Nanobody mutants against a ribonuclease P protein

The target is the ribonuclease P protein component from Micrococcaceae: MLPQHQRIRTAAQFSDTQRSGSRFGNRNVVVSANIRTDAAEAPRAGFIVSKAVGNAVTRNRVKRRLRAIVTEVFDRDLGVDLSDGSIDLVVRALPASAHLDFDDLRESTTHAVHGALRKFMRRGQ

The starting nanobody, numbered sequentially rather than by an antibody scheme: QLQLVESGGGLVQAGGSMRLSCAASRNIIEFVMGWHRQAPGKQRELVAKIVGRRTRYADSVKGRFTISRDNTKNTVYLQMNSLKVEDTAVYYCAAAYLLTGKSYWGQGTQVTVSS

Predicted structure:
Amino acid sequence: MLPQHQRIRTAAQFSDTQRSGSRFGNRNVVVSANIRTDAAEAPRAGFIVSKAVGNAVTRNRVKRRLRAIVTEVFDRDLGVDLSDGSIDLVVRALPASAHLDFDDLRESTTHAVHGALRKFMRRGQ
Amino acid sequence: QLQLVESGGGLVQAGGSMRLSCAASRNIIEFVMGWHRQAPGKQRELVAKIVGRRTRYADSVKGRFTISRDNTKNTVYLQMNSLKVEDTAVYYCAAAYLLTGKSYWGQGTQVTVSS
Repeated sequence: MLPQHQRIRTAAQFSDTQRSGSRFGNRNVVVSANIRTDAAEAPRAGFIVSKAVGNAVTRNRVKRRLRAIVTEVFDRDLGVDLSDGSIDLVVRALPASAHLDFDDLRESTTHAVHGALRKFMRRGQ
Repeated sequence: QLQLVESGGGLVQAGGSMRLSCAASRNIIEFVMGWHRQAPGKQRELVAKIVGRRTRYADSVKGRFTISRDNTKNTVYLQMNSLKVEDTAVYYCAAAYLLTGKSYWGQGTQVTVSS
């Protein structure tokens, strides 16, 4: 479960991540990733699940699953030294994401998170 | 595995400048690179880090020190200007791989600032 202090909630936070970050997607999700160095905060994530994904029940289920997956990524895939780098992720669900089982959604989302982070590191070069 | 070798340390007078280099044994594009230092009797502290093109500095060195990287040479630099006696320390190059957090450290280079 993603704690409240690790959630992007304001329109400004979403916009800043998408404008300043790097974007990578697949058929199921699009991820924007930004690494801020001006603050020593835990990593944060926000989720965009539009009406194109499904009805309210479907959208809430997709959002809950994506939130759980990103919590795993923050705990497992990102190093302790980088948690102080204020990693911000915005994860946008595409309609196909609603049709995946959890393990396939995890694989697809993790792939997009890693792709966005790699792109961020390489674009800064 | 990643090996890091620092160079450029030595003795310098207060107010002087010095540039440290850190040569990496492989490509560093996907690594967070940084410099830490440890003065005698003190804990090791972050001096500067670079993530892609973005940098962060300890308050004590802001405006005086500049971190940079040359990915074609697999090298990271620390330009140190307006040096103070308080900057005397062993300086360590550090790297962390972005996607796993695994970290690597050099053996350090001594910087001594005399009054």

However plausible they look, the structures and binding effects described here are computed predictions, not measurements.

Is changing the binder's arginine 54 to asparagine and leucine 98 to arginine likely to strengthen binding?

Prediction: No, it probably weakens it greatly. Arg54 hydrogen-bonds to target Asn34 and nearby backbone, while Leu98 rests against target Ile35, Leu117 and Met121. The mutant cannot be placed reliably. Lost hydrogen bonds or a charge in that greasy patch could be responsible.

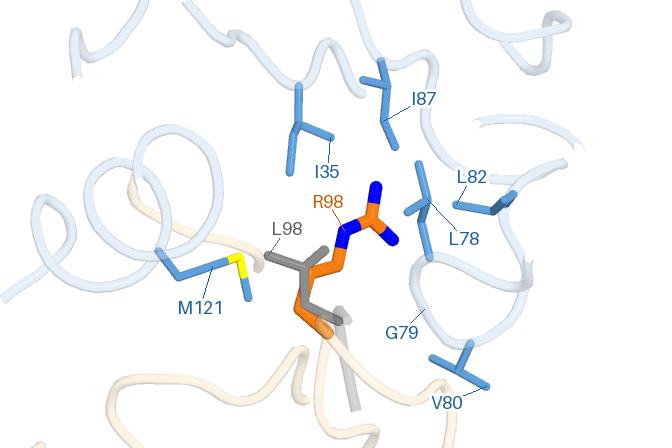
Leucine 98 to arginine near target Ile35 and Met121, with the old side chain gray, the new one orange and target residues blue. The close-ups each come from a single predicted structure, whose polar contacts are dashed; the text follows the consensus of the predictions, so the two can differ.

How should a mutant with glycine 52 to tryptophan and glycine 101 to arginine rank against the current lead, still the starting design?

Prediction: Far below it. Gly52 grazes target Met121 and Gln125, and Gly101 grazes target Asp77 and Gly79. No dependable pose emerges, perhaps because these loops need glycine's small size or flexibility.

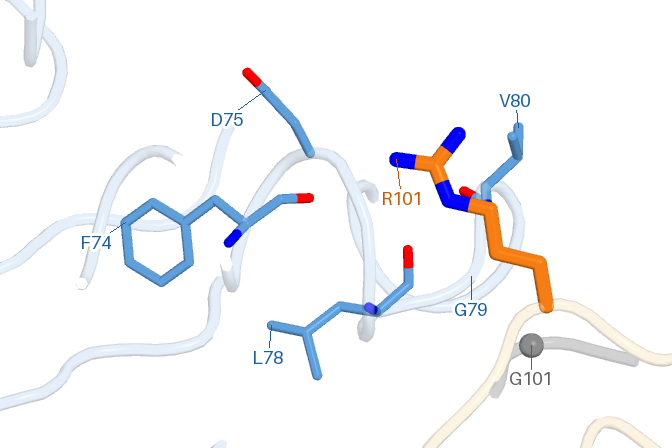
Glycine 101 to arginine, overlaid on the earlier design's pose, near target Leu78 and Gly79.

What is leucine 99 to isoleucine likely to do to binding?

Prediction: Likely nothing. Both side chains lie against target His114, Leu117 and Arg118, which seem to accept either shape. Binder Lys49 picks up contacts with target Asp81 and Asp84 without evident benefit, and the edit is not kept.

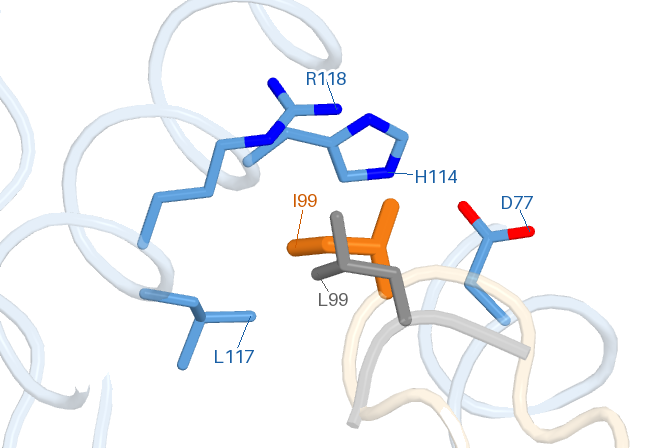
Leucine 99 to isoleucine beside target His114, Leu117 and Arg118.

True or false: a mutant with glutamate 30 to threonine and glycine 101 to asparagine binds about as well as the current lead?

Prediction: False; it binds far worse, with no trustworthy pose. Glu30 forms salt bridges with target Arg118 and Arg122, which neutral threonine cannot replace. That is a plausible cause, though losing Gly101 may also matter.

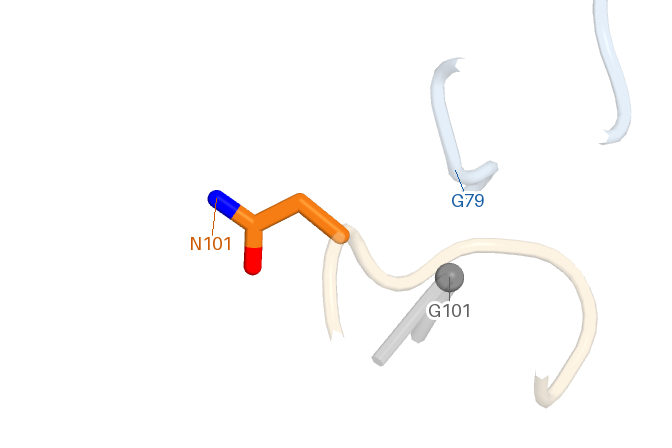
Glycine 101 to asparagine, overlaid on the earlier design's pose, near target Gly79.

Are isoleucine 29 to leucine and valine 32 to asparagine likely to improve binding?

Prediction: No, they probably weaken it sharply. Ile29 leans on target Arg122 and Gln125, and Val32 on target Leu82. The mutant's placement is uncertain, but polar asparagine looks like a poor partner for that leucine.

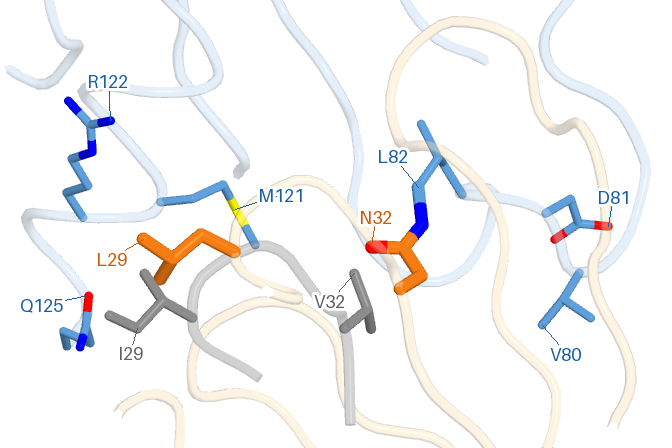
Isoleucine 29 to leucine and valine 32 to asparagine, with target Leu82, Arg122 and Gln125.

Where does leucine 99 to glycine, with glycine 101 to serine, rank against the current lead?

Prediction: Below it. Glycine removes the side chain that meets target His114, Leu117 and Arg118. Lost packing may explain the drop, but the new pose is unresolved and serine's share is unknown.

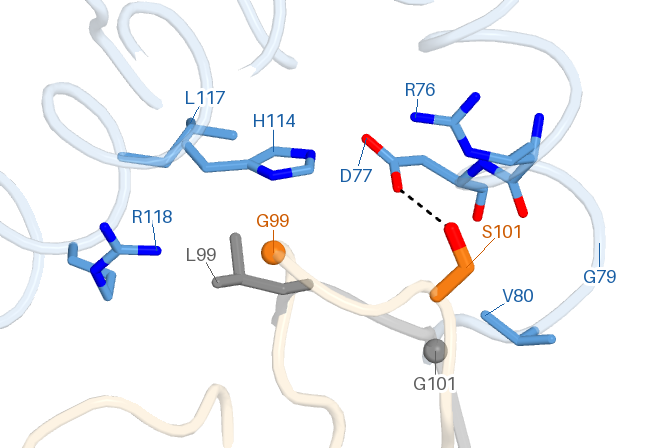
Leucine 99 to glycine and glycine 101 to serine, with target Gly79, His114, Leu117 and Arg118.

What is isoleucine 29 to leucine likely to do on its own?

Prediction: Likely diminish binding. Leu29 still meets target Gln125 but loses target Arg122. The two side chains are isomers, so branching seems to matter here.

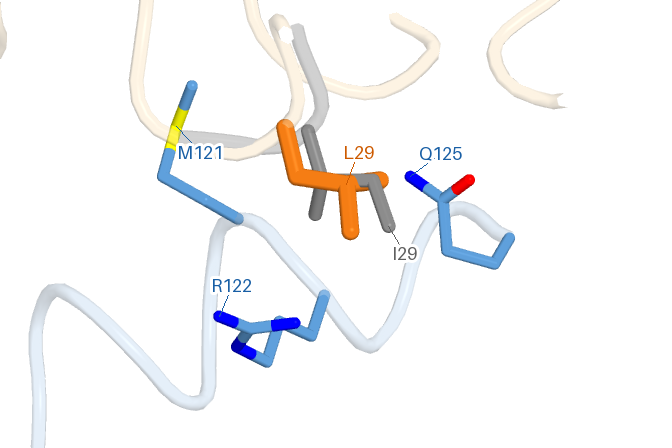
Isoleucine 29 to leucine beside target Arg122 and Gln125.

True or false: phenylalanine 31 to arginine leaves binding about the same?

Prediction: True. Either residue only brushes target Met121, which may be why such different chemistry is tolerated. The current lead keeps phenylalanine.

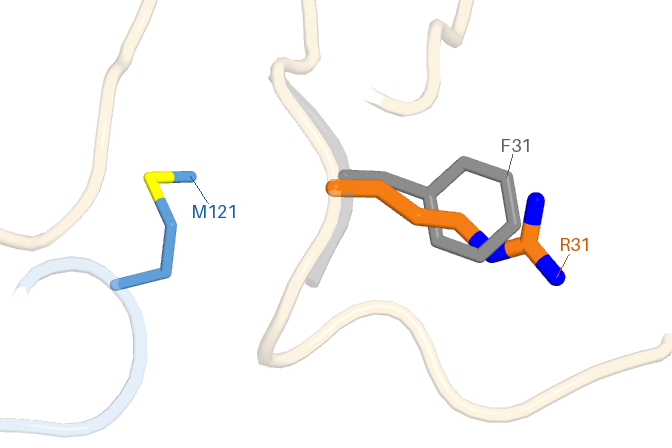
Phenylalanine 31 to arginine near target Met121.

Are isoleucine 29 to phenylalanine and serine 103 to isoleucine likely to strengthen binding?

Prediction: No, they probably weaken it. Phe29 retains the packing against target Arg122 and Gln125, while position 103, previously without a lasting contact, skims target Asp81. These contacts do not explain the decline.

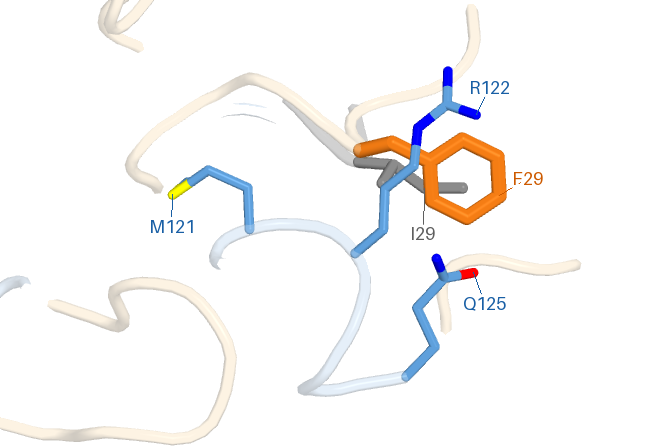
Isoleucine 29 to phenylalanine beside target Arg122 and Gln125.

How should isoleucine 29 to leucine plus leucine 98 to tyrosine rank against the current lead?

Prediction: Below it, with no reliable pose. Leu29 is already unfavorable alone. Tyrosine may be too bulky for Leu98's place among target Ile35, Leu117 and Met121, but its effect is not isolated.

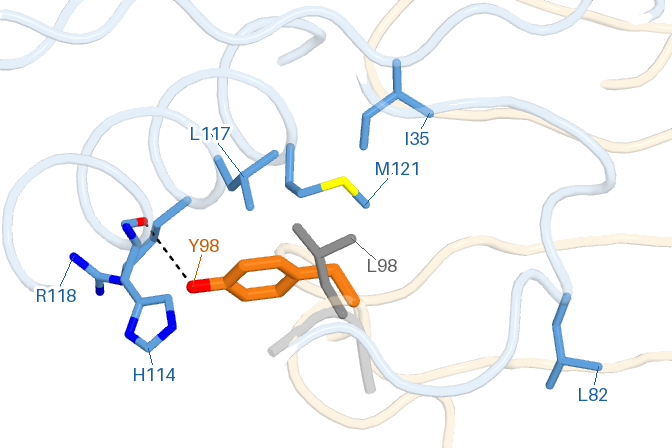
Leucine 98 to tyrosine among target Ile35, Leu117 and Met121.

What are phenylalanine 31 to tyrosine and arginine 56 to asparagine likely to do to binding?

Prediction: Likely enhance it, and this mutant becomes the current lead. Position 31 still only brushes target Met121. Asn56 gives up arginine's salt bridge to target Asp84 and contact with Ala40, but stays against target Thr37 and hydrogen-bonds to its backbone. A short amide may suit that loop, though neither edit can take sole credit.

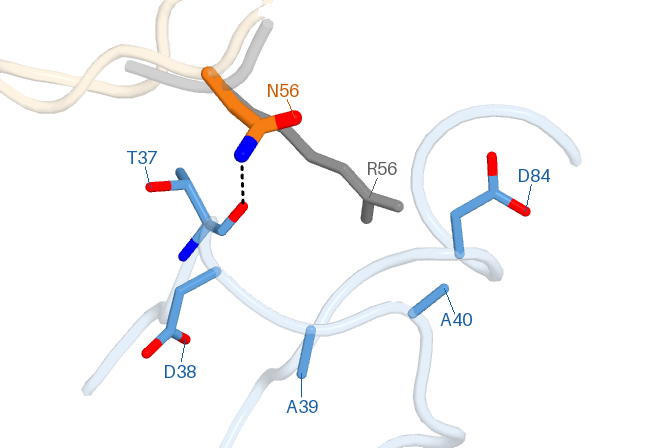
Arginine 56 to asparagine with target Thr37, Ala40 and Asp84.

True or false: adding arginine 53 to valine and leucine 99 to isoleucine leaves binding level with the current lead?

Prediction: False; the mutant binds better, and both edits carry forward. Val53 keeps the contact with target Gly124 while removing a positive charge near target Arg123. Ile99 retains leucine's partners and is neutral alone in the starting design, so relief of repulsion is the likelier explanation. Binder Lys49 and Trp105 also gain contacts, with target Leu82 and Val80 respectively.

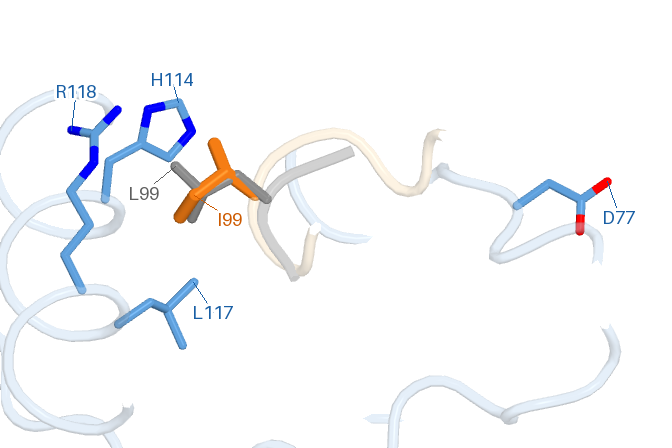
Leucine 99 to isoleucine with target Asp77, His114, Leu117 and Arg118.

Is alanine 94 to aspartate likely to strengthen binding?

Prediction: No, it probably weakens it. Ala94 sits against target Val80, whereas aspartate finds no consistent partner. Other contacts rearrange, including binder His36 parting from target Leu82. A charge seems unwelcome beside this hydrophobic stretch.

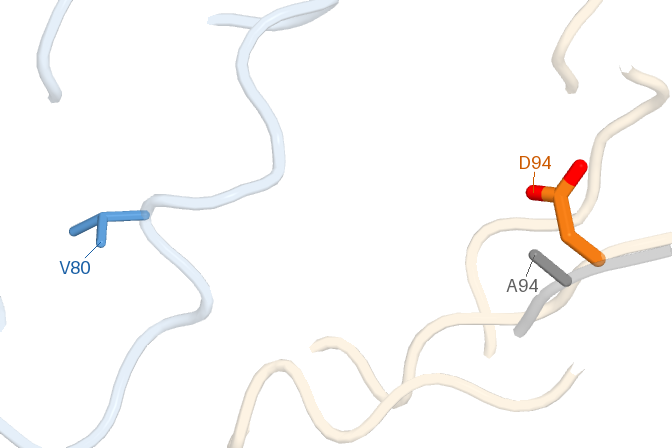
Alanine 94 to aspartate near target Val80.

Where does glutamate 30 to lysine, with alanine 94 to valine, rank against the current lead?

Prediction: Far below it, with no credible placement. Lysine would turn attraction to target Arg118 and Arg122 into repulsion, and valine might crowd target Val80. Either could contribute.

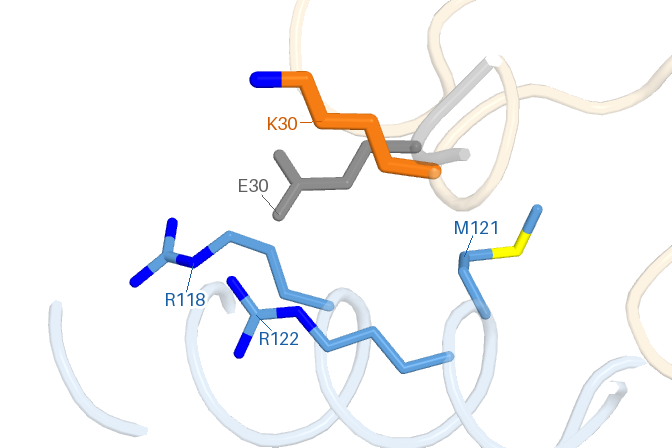
Glutamate 30 to lysine beside target Arg118 and Arg122.

What is leucine 98 to isoleucine likely to do to binding?

Prediction: Likely enhance it, and the edit joins the current lead. Ile98 keeps the packing against target Ile35, Leu117 and Met121, although its backbone no longer hydrogen-bonds to target Arg76. Its branching may fit the patch better, but the contacts alone do not explain the gain.

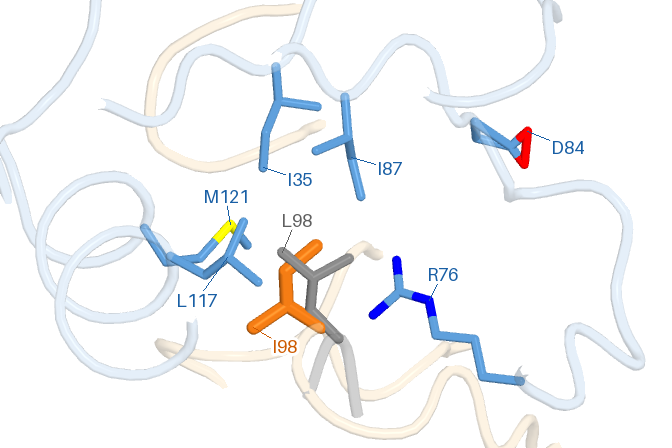
Leucine 98 to isoleucine with target Ile35, Arg76, Leu117 and Met121.

True or false: a mutant with isoleucine 29 to valine and tyrosine 97 to alanine matches the current lead?

Prediction: False; it binds worse. The shorter Val29 reaches target Arg122 but no longer Gln125, and Ala97 loses tyrosine's faint touch on target Arg118. Trimming either side chain could loosen the fit.

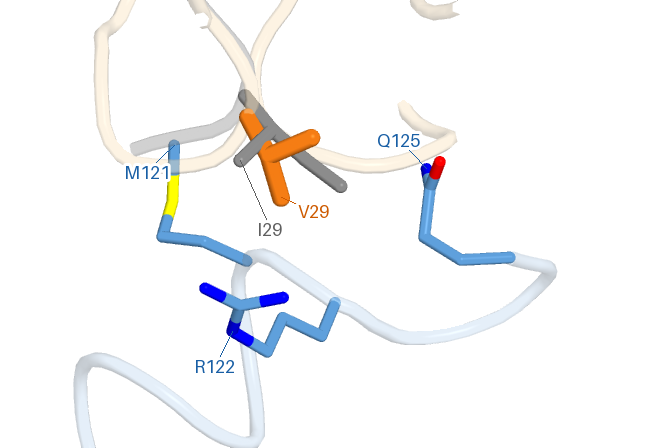
Isoleucine 29 to valine beside target Arg122 and Gln125.

Are tyrosine 31 to alanine and alanine 95 to leucine likely to improve binding?

Prediction: No, they probably weaken it. Position 31 still grazes target Met121, and position 95 has no persistent target partner before or after. The contacts leave this result unexplained.

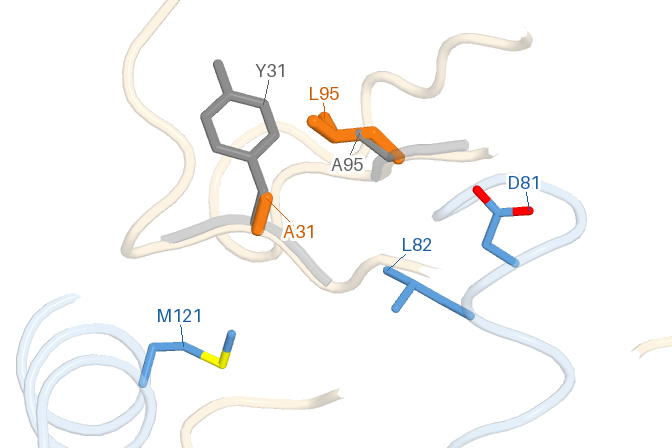
Tyrosine 31 to alanine and alanine 95 to leucine, with target Asp81, Leu82 and Met121.

How should isoleucine 98 to phenylalanine rank against the current lead?

Prediction: Far below it. The ring keeps target Leu117 and Met121 but trades Ile35 for Arg118, while binder Ile99 loses its hold on target Leu117 and Arg118. The larger side chain appears to displace its neighbor.

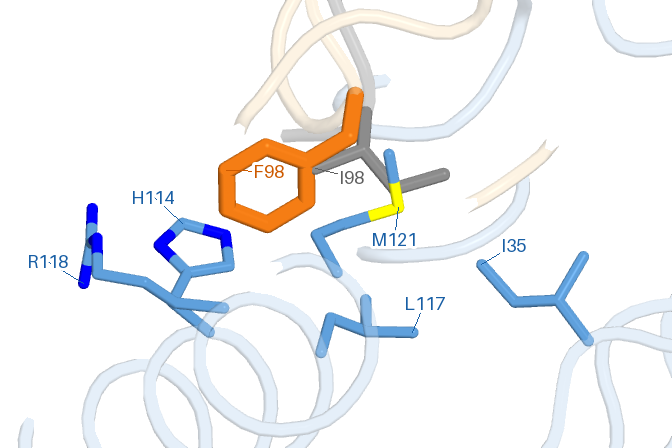
Isoleucine 98 to phenylalanine among target Ile35, Leu117, Arg118 and Met121.

The best design overall carries Tyr31, Val53, Asn56, Ile98 and Ile99. It has a confidently modelled interface and is predicted to bind far better than the start: QLQLVESGGGLVQAGGSMRLSCAASRNIIEYVMGWHRQAPGKQRELVAKIVGVRTNYADSVKGRFTISRDNTKNTVYLQMNSLKVEDTAVYYCAAAYIITGKSYWGQGTQVTVSS

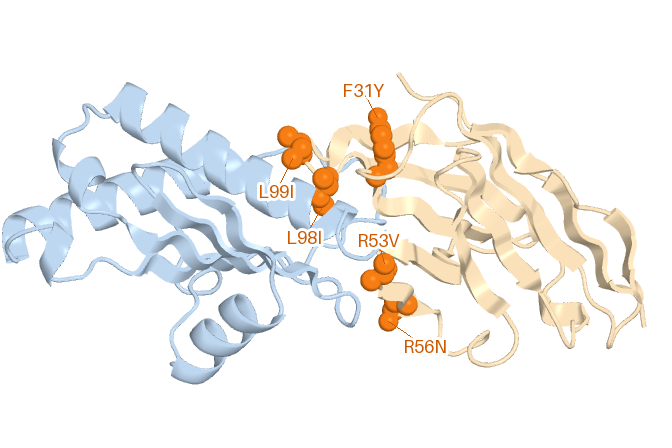
The final complex, with the target pale blue, the binder pale orange and side chains that differ from the start as orange spheres.

For this target, the predictions favor branched aliphatic side chains at binder positions 98 and 99, covering target Ile35 and the helix face bearing His114, Leu117, Arg118 and Met121. Isoleucine does best at 98, while leucine or isoleucine serves at 99. They also favor Ile29 against target Arg122 and Gln125, and an acidic Glu30 paired with target Arg118 and Arg122.

Around that core, the favored design sets small nonpolar Val32 and Ala94 against target Leu82, hydrogen-bonds Arg54 and Asn56 to the target segment from Asn34 to Thr37, and leaves position 53 uncharged near target Arg123. Much of this rests on paired edits, as does the case for keeping Glu30, Gly52 and Gly101. The clearest things to avoid, each predicted to hurt on its own, are phenylalanine at 98, aspartate at 94 and leucine at 29.